Designing a minibinder against a Xanthomonadales RNA polymerase sigma-70 ECF-like HTH domain-containing protein

Target sequence: MSEITELMGRARAGEQAASERLFVLLYDDLRRLAAGQLRGEQMMRTTSLVHEAYLKIARHGALDVNDRGHFFAVAARVMRQIVIDHVRSRAALRRGGDVQIASLDTNALQAAAEDRGEEVLALDAALARLDAIDAPLAALVEMRFYAGLDLSEIADVLDRSERSLKRDWRRARAFLQREMTTA

Starting binder sequence: SRYERQVRRLEALYDYYERTGKASPDDVEAMREFLEEAKRGDPAALRLGYLFLILNGYDLERELRQ

Co-folded model of the target and the binder:
Amino acid sequence: MSEITELMGRARAGEQAASERLFVLLYDDLRRLAAGQLRGEQMMRTTSLVHEAYLKIARHGALDVNDRGHFFAVAARVMRQIVIDHVRSRAALRRGGDVQIASLDTNALQAAAEDRGEEVLALDAALARLDAIDAPLAALVEMRFYAGLDLSEIADVLDRSERSLKRDWRRARAFLQREMTTA
Amino acid sequence: SRYERQVRRLEALYDYYERTGKASPDDVEAMREFLEEAKRGDPAALRLGYLFLILNGYDLERELRQ
């Protein structure tokens, strides 16, 4: 029995960790497929990959179709962790160095994140502080930055008004700017 | 200055993605907000503006070819 088949059963039973692991496996497969077919014509946007993962999980009945907001919040959190682990792994391995990270340098997102690793870590620290104060606001930032969702998409999946989300987005941005300013 | 060059580069990237329609209206609005604060000299806004492109998967290298 494959790992994916087992995880689908556990996710259907409501296990959050199984849903997260399924997203990671499907996202990684989709990313590798996109990279393996690089023709210089199209880079897969983050939100395209997240939506494809949603469809695959939903098709197999592992998620309630009406719980899209929960799925996308989980996806954003997992993407955040994937990016942070990548940035930390690249920094550590270049310093102490014997792991072949260079063999996987075909994805523009990973290359760009490596070039700005310190900024990525600064955003992560600011976002952790926001999460401690206002978790819904932090989740909005995660969805915008790490899952690539528009405010209109977030409004749809959370059943909230775009006007209130635009206001929250501006509050979140102001907080992040304050936290990321080096005095 | 180097800061001003980075702001002009960010503006050129944002203009490109708006002009080509590759950024949604919500993303264009967010981009303009980051850019306005960066033009006022807020380096955190400049950093967030570049991270917004990078983490959303916009291809910064494609702009450089033009």

All structures and effects on binding described here were computed, not measured, and reflect how a predictive model judged each interface.

Candidate 1. The starting binder, as the first parent, received Tyr50Phe in helix 3, where the tyrosine lay against target Arg116. Predicted affinity was essentially unchanged, and the parent was kept. Phe50 rested on the same arginine, suggesting that the ring made this contact and the hydroxyl added little.

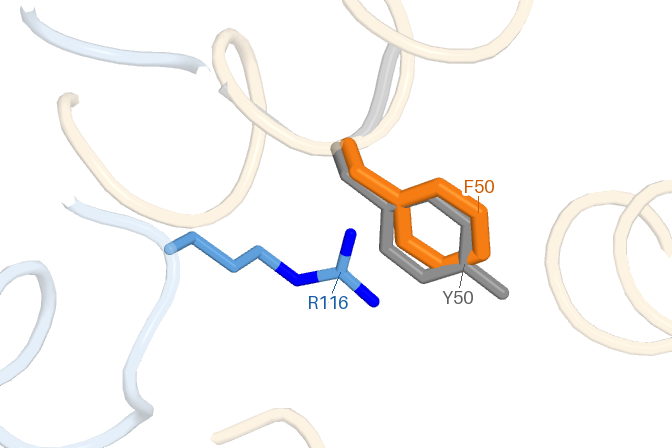
Tyr50Phe beside target Arg116, with the old side chain in gray, the new one in orange and target residues in blue. In every panel, a dashed line is a polar contact in that particular model; a bond that most other predictions lack is treated as absent in the text.

Candidate 2. Glu37Asp shortened a helix 2 side chain that only grazed target Arg173 and Gln177. Predicted affinity rose, and this became the parent. Asp37 formed a salt bridge with Arg173 and a hydrogen bond to Gln177. The charge was the same, so the shorter side chain probably held its carboxylate in a better position.

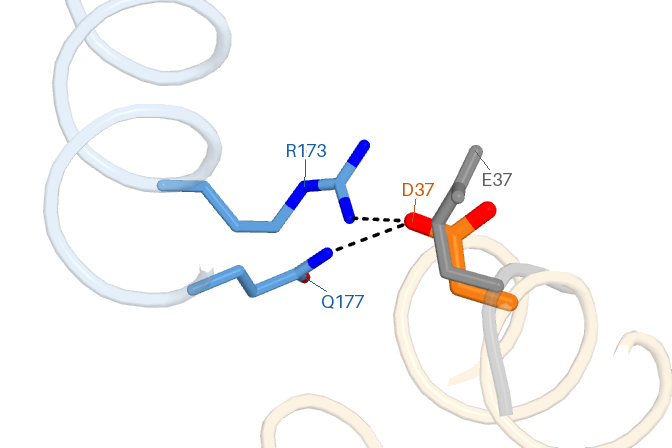
Glu37Asp with target Arg173 and Gln177.

Candidate 3. Arg9Asp in helix 1 came with Ala30Met and Phe34Leu in helix 2. Arg9 had sat near the like-charged target Arg116, Ala30 had brushed target Arg144 and Trp169, and Phe34 had packed against target Phe145, Trp169 and Arg173. The candidate scored below the parent. Asp9 found no stable partner, Met30 leaned on Arg144 and Trp169, and Leu34 reached only Arg173. Lost aromatic packing was a plausible cause, though the mutations were not tested separately.

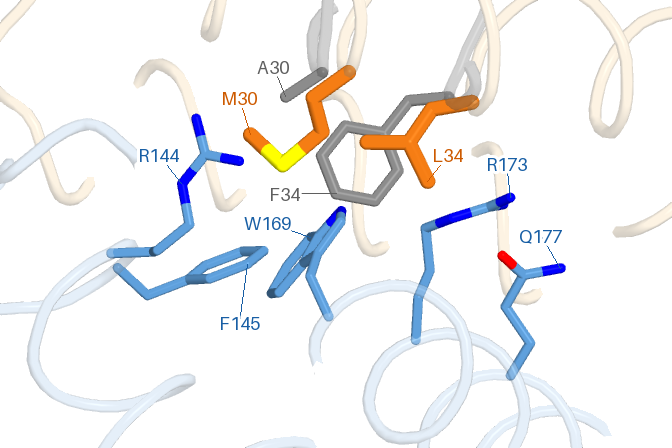
Phe34Leu and Ala30Met with target Arg144, Phe145, Trp169 and Arg173.

Candidate 4. Asp26Asn and Glu29Ser in helix 2 accompanied Glu61Gln in helix 4. Asp26 had hydrogen-bonded to the backbone of target Leu151 and Ser152, despite lying near the acidic target Asp150. Glu29 had paired with target Arg170, and Glu61 had no steady partner. Predicted affinity fell. Asn26 traded the backbone bonds for one to target Glu162, while Ser29 and Gln61 made no lasting contact. The lost bonds and salt bridge may have outweighed any relief from charge repulsion.

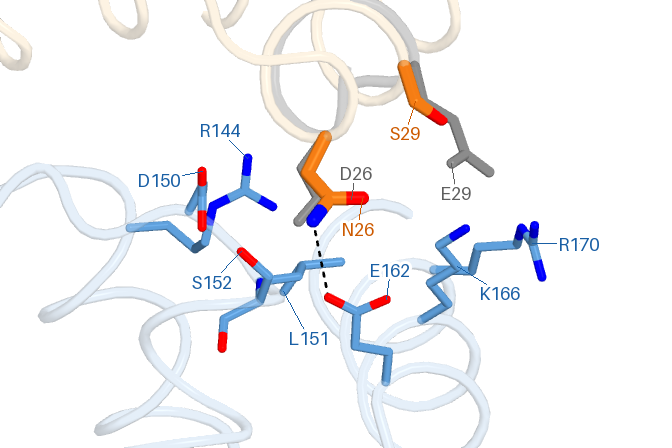
Asp26Asn and Glu29Ser with target Asp150, Leu151, Ser152, Glu162 and Arg170.

Candidate 5. Asp27Thr in helix 2 joined Leu51Phe and Leu55Tyr in helix 3. Asp27 had formed salt bridges with target Arg45 and Arg144. Leu51 had packed on target Glu119, Val120 and Leu123, and Leu55 on target Val83, Phe145 and Tyr146. This candidate scored far below the parent. Both rings kept the leucines' partners, but Thr27 only hydrogen-bonded to target Asp150, and binder Asp26 took over the pairing with Arg144. The missing charge, crowding by the rings, or both could have been responsible.

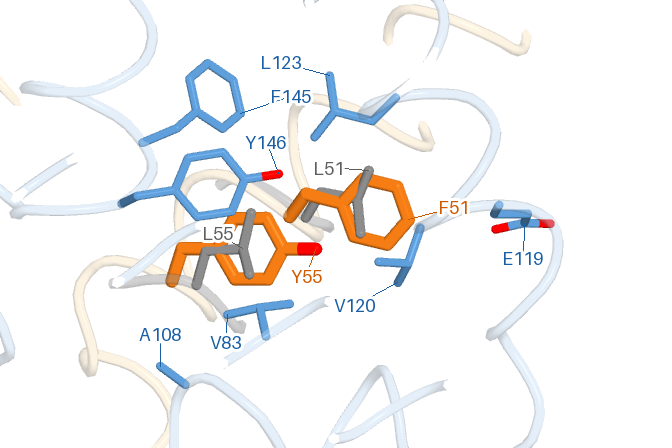
Leu55Tyr and Leu51Phe with target Val83, Glu119, Val120, Leu123, Phe145 and Tyr146.

Candidate 6. Asp42Glu altered the loop before helix 3, and Ala44Phe and Leu48Phe altered the helix itself. Asp42 had hydrogen-bonded to target Gln177. Ala44 had nestled against target Gln177, Met180 and Thr181, and Leu48 against target Phe145, Leu176, Gln177 and Met180. Predicted affinity dropped steeply, and the binder could no longer be placed reliably. With no contacts to inspect, one could only infer that the rings were too bulky for this closely packed surface.

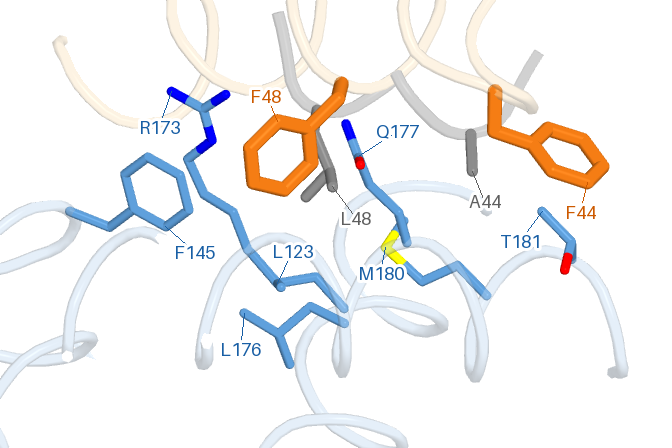
Leu48Phe and Ala44Phe with target Phe145, Leu176, Gln177, Met180 and Thr181.

Candidate 7. Ser24Leu replaced a serine, in the loop before helix 2, that hydrogen-bonded to target Asp150. The result scored below the parent. Leu24 lay against target Arg45 instead, and its hydrocarbon side chain could donate no hydrogen bond. A small polar residue apparently suited this charged spot better.

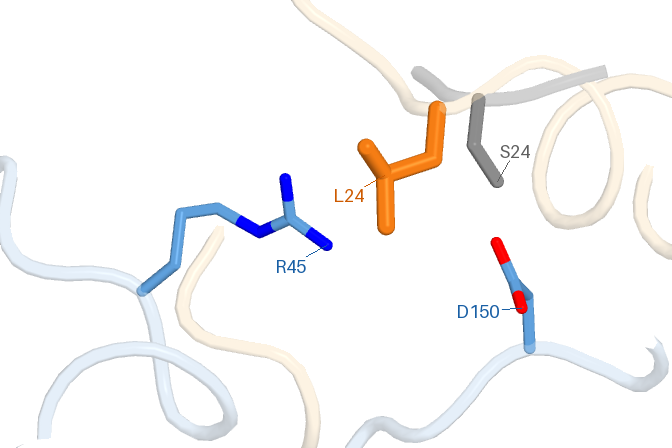
Ser24Leu with target Arg45 and Asp150.

Candidate 8. Asp26Tyr, Glu29Ile and Asp42Glu changed the residues that had bonded, respectively, to the target's Leu151 and Ser152 backbone, to its Arg170 and to its Gln177. Predicted affinity declined. Tyr26 packed on target Asp150 and Ser152 without the backbone bonds, and Ile29 had no steady partner, echoing candidate 4. Glu42 still bonded to Gln177, which made the phenylalanines the likelier source of trouble in candidate 6.

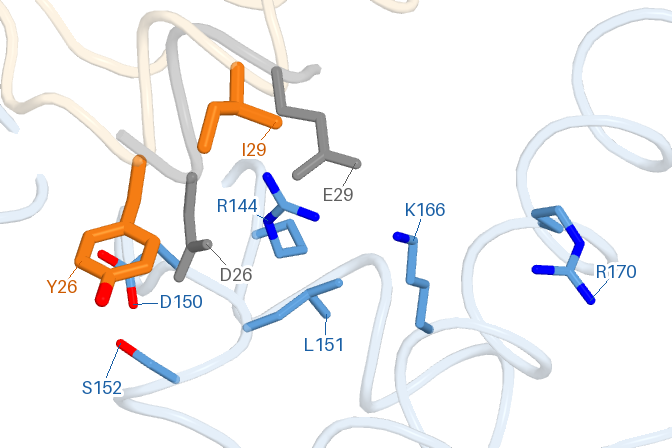
Asp26Tyr and Glu29Ile with target Asp150, Leu151, Ser152 and Arg170.

Candidate 9. Gln6Glu and Glu18Ala in helix 1 were combined with Tyr50Phe. Neither Gln6 nor Glu18 had steadily touched the target, while Tyr50 lay on target Arg116. The candidate scored above the parent and replaced it, carrying all three mutations forward. Glu6 formed a salt bridge with Arg116, Phe50 kept its packing, and Ala18 made no stable contact. Elsewhere, binder Ala45 met target Gln177 and binder Asp59 met target Met43. Since Tyr50Phe alone had been neutral, the salt bridge was an appealing explanation, but Gln6Glu was never isolated.

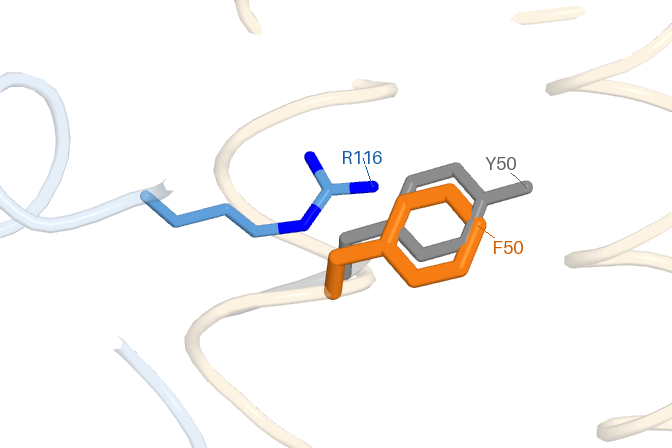
Tyr50Phe with target Arg116.

Candidate 10. Asp26His came with Leu48Trp and Leu55Trp. Asp26 had bonded to the target's Leu151 and Ser152 backbone, and the leucines had covered a hydrophobic surface including target Val83, Phe145, Tyr146, Leu176 and Met180. Predicted affinity fell sharply, and no trustworthy binding arrangement emerged. The tryptophans probably overfilled spaces that fitted leucine, although histidine may have contributed.

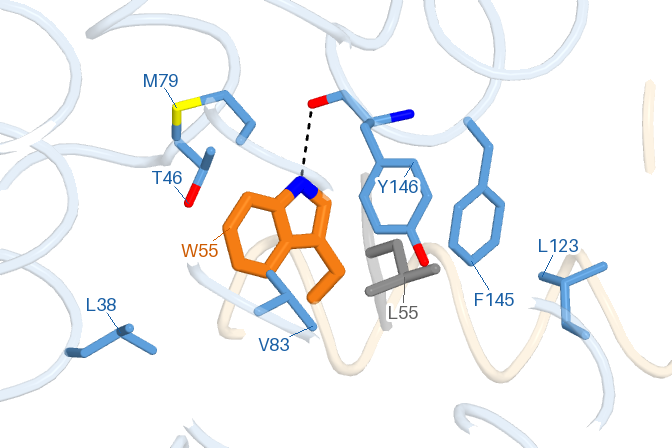
Leu55Trp with target Thr46, Val83, Phe145 and Tyr146.

Candidate 11. Ala30Gly removed a helix 2 methyl group that lightly touched target Arg144 and Trp169. This lowered predicted affinity. Gly30 had no steady contact, and binder Asp59 lost its packing on target Met43. Even the light touch may have been useful, and glycine's flexibility also tends to destabilize helices.

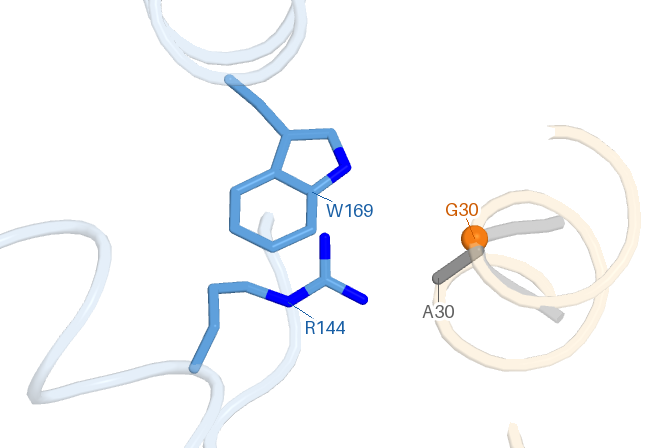
Ala30Gly with target Arg144 and Trp169.

Candidate 12. Ile54Tyr, Asn56Tyr and Gly57Ile altered the end of helix 3 and the following loop. Ile54 had packed on target Gln110, Ala111 and Glu114. Asn56 had bonded through its backbone to target Arg45 and Thr46, and through its side chain to the backbone of target Arg144. Gly57 had skimmed the target's Met43 to Thr46 stretch and Asn107. The candidate scored far below the parent. The binder shifted, leaving Tyr54 on target Ala113, Tyr56 on Arg45 without the hydrogen bonds, and Ile57 hardly engaged. The added bulk probably prevented the backbones from approaching closely.

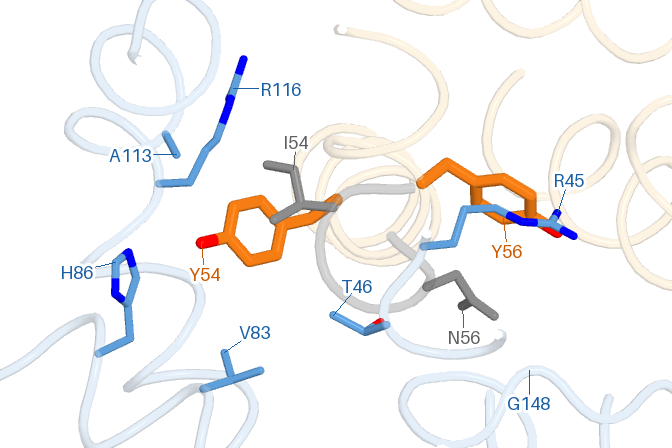
Ile54Tyr and Asn56Tyr with target Arg45, Thr46 and Ala113.

Candidate 13. Asn56Leu alone changed the residue that bonded to target Arg45, Thr46 and Arg144. Predicted affinity went down. Leu56 retained backbone bonds to Arg45 and Thr46 and packed on target Gly148, but lost the bond to Arg144. A branched hydrophobic side chain seemed a poor match for a site lined with polar backbone groups.

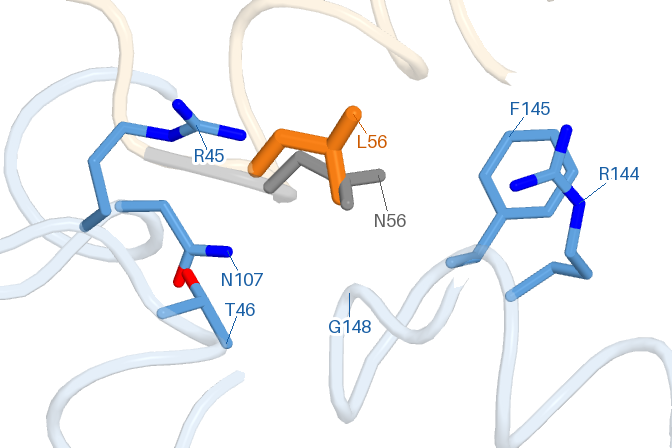
Asn56Leu with target Arg45, Thr46, Arg144 and Gly148.

Candidate 14. Leu51His, Ile54Arg and Asn56Glu all lay in helix 3. Leu51 had contacted target Glu119, Val120 and Leu123, Ile54 target Gln110, Ala111 and Glu114, and Asn56 target Arg45, Thr46 and Arg144. A large fall in predicted affinity followed, and the binder changed position. His51 lost Val120, Arg54 moved to target Arg39, and Glu56 had no stable partner. Binder Glu6 also lost its salt bridge. Burying polar or charged groups along this face was probably too costly.

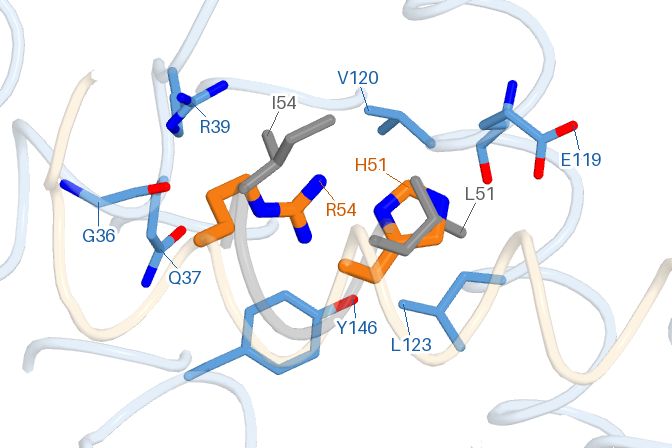
Leu51His and Ile54Arg with target Arg39, Glu119, Val120 and Leu123.

Candidate 15. Asn56Ser was joined by Tyr58Met in the following loop and Arg62Tyr in helix 4. Asn56 had bonded to target Arg45, Thr46 and Arg144, Tyr58 to target Arg45 and Gln110, and Arg62 to the backbone of target Glu41. The candidate scored about level with the parent, which stayed in place. Ser56 kept a backbone bond to Thr46, Met58 packed on Arg45, and Tyr62 made no steady contact. New packing of binder Leu60 on target Ala108 may have compensated. The bond to Arg144 thus appeared dispensable, at least here, with a small polar residue at 56.

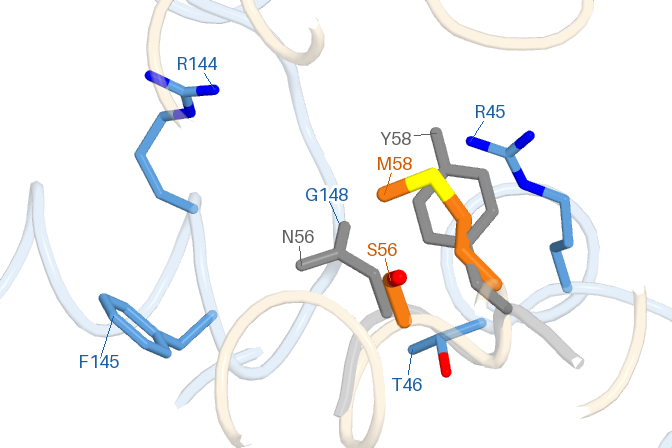
Asn56Ser and Tyr58Met with target Arg45, Thr46 and Arg144.

Candidate 16. Ala45Val enlarged a helix 3 residue that rested against target Gln177. Predicted affinity plunged. Val45 still touched Gln177, but binder Asp37 lost its bond to that residue, while binder Glu33 and Phe34 lost target Trp169 and Phe145, respectively. Those last two contacts had also vanished in candidate 15 without a net penalty, so crowding around Gln177 and Asp37 seemed the likelier cause. Valine's weaker helix preference may have added to it.

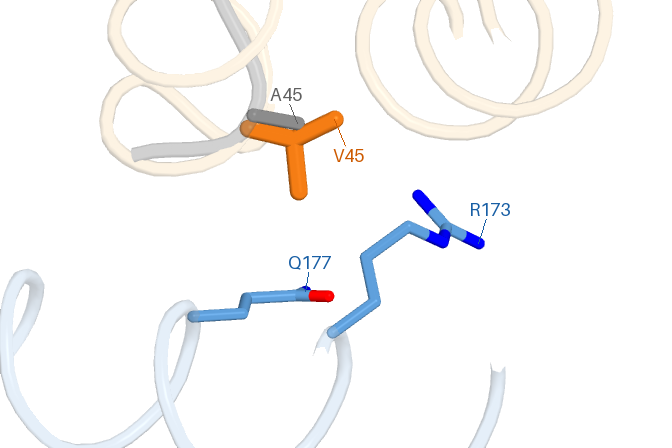
Ala45Val with target Arg173 and Gln177.

Candidate 17. Asp26Asn and Glu33Ile in helix 2 accompanied the loop mutation Asp59Glu. Asp26 had bonded to the target's Leu151 and Ser152 backbone, Glu33 had engaged target Trp169 and Arg173, and Asp59 had touched target Met43. The candidate scored below the parent. Asn26 and Ile33 merely packed on target Asp150 and Arg173, respectively, and Glu59 had no steady partner. Binder Asp37 also lost its salt bridge, so weaker charge pairing around Arg173 may have contributed.

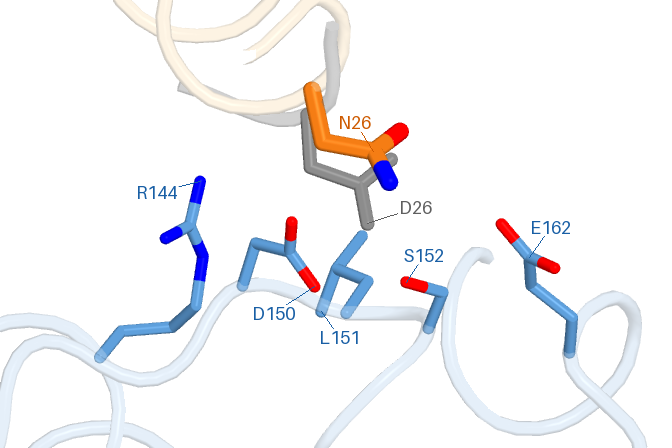
Asp26Asn with target Asp150, Leu151 and Ser152.

The best design was candidate 9, which carried Gln6Glu, Glu18Ala, Glu37Asp and Tyr50Phe. It scored far above the starting binder, with a confidently predicted interface.

Final binder sequence: SRYEREVRRLEALYDYYARTGKASPDDVEAMREFLEDAKRGDPAALRLGFLFLILNGYDLERELRQ

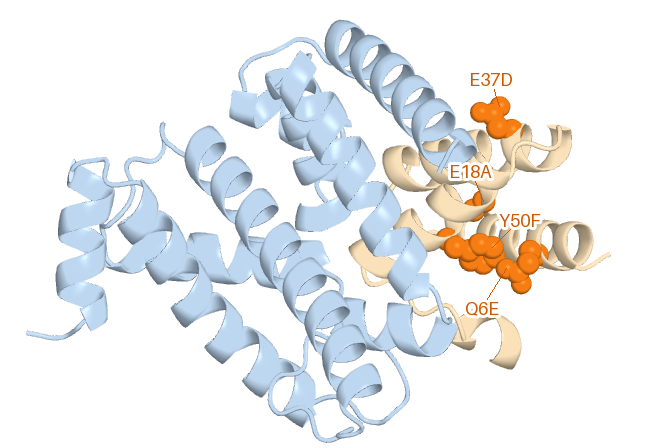
The final complex, with the target in pale blue, the binder in pale orange and side chains that differ from the start as orange spheres.

The predictions favored a snug hydrophobic core, in which binder Phe34, Leu48, Leu51, Phe52, Ile54 and Leu55 covered the target around Val120, Phe145, Tyr146, Trp169 and Leu176. Candidates with larger rings or polar replacements at 48, 51, 54 or 55 scored far lower, although those mutations always came in groups. Single mutations favored alanine over glycine at binder position 30 and over valine at 45.

Around that core, the predictions favored acidic binder residues facing the target's arginines: Asp27 with Arg45 and Arg144, Glu33 and Asp37 with Arg173, and Glu6 with Arg116. Only Asp37 was shown to help on its own. They also favored short polar side chains at binder positions 24, 26 and 56, with serine bonding to target Asp150, aspartate to the target's Leu151 and Ser152 backbone, and asparagine or possibly serine beside target Thr46. The changes to avoid, by these predictions, were added bulk in helix 3, especially near target Gln177, and hydrophobic replacements for these polar anchors.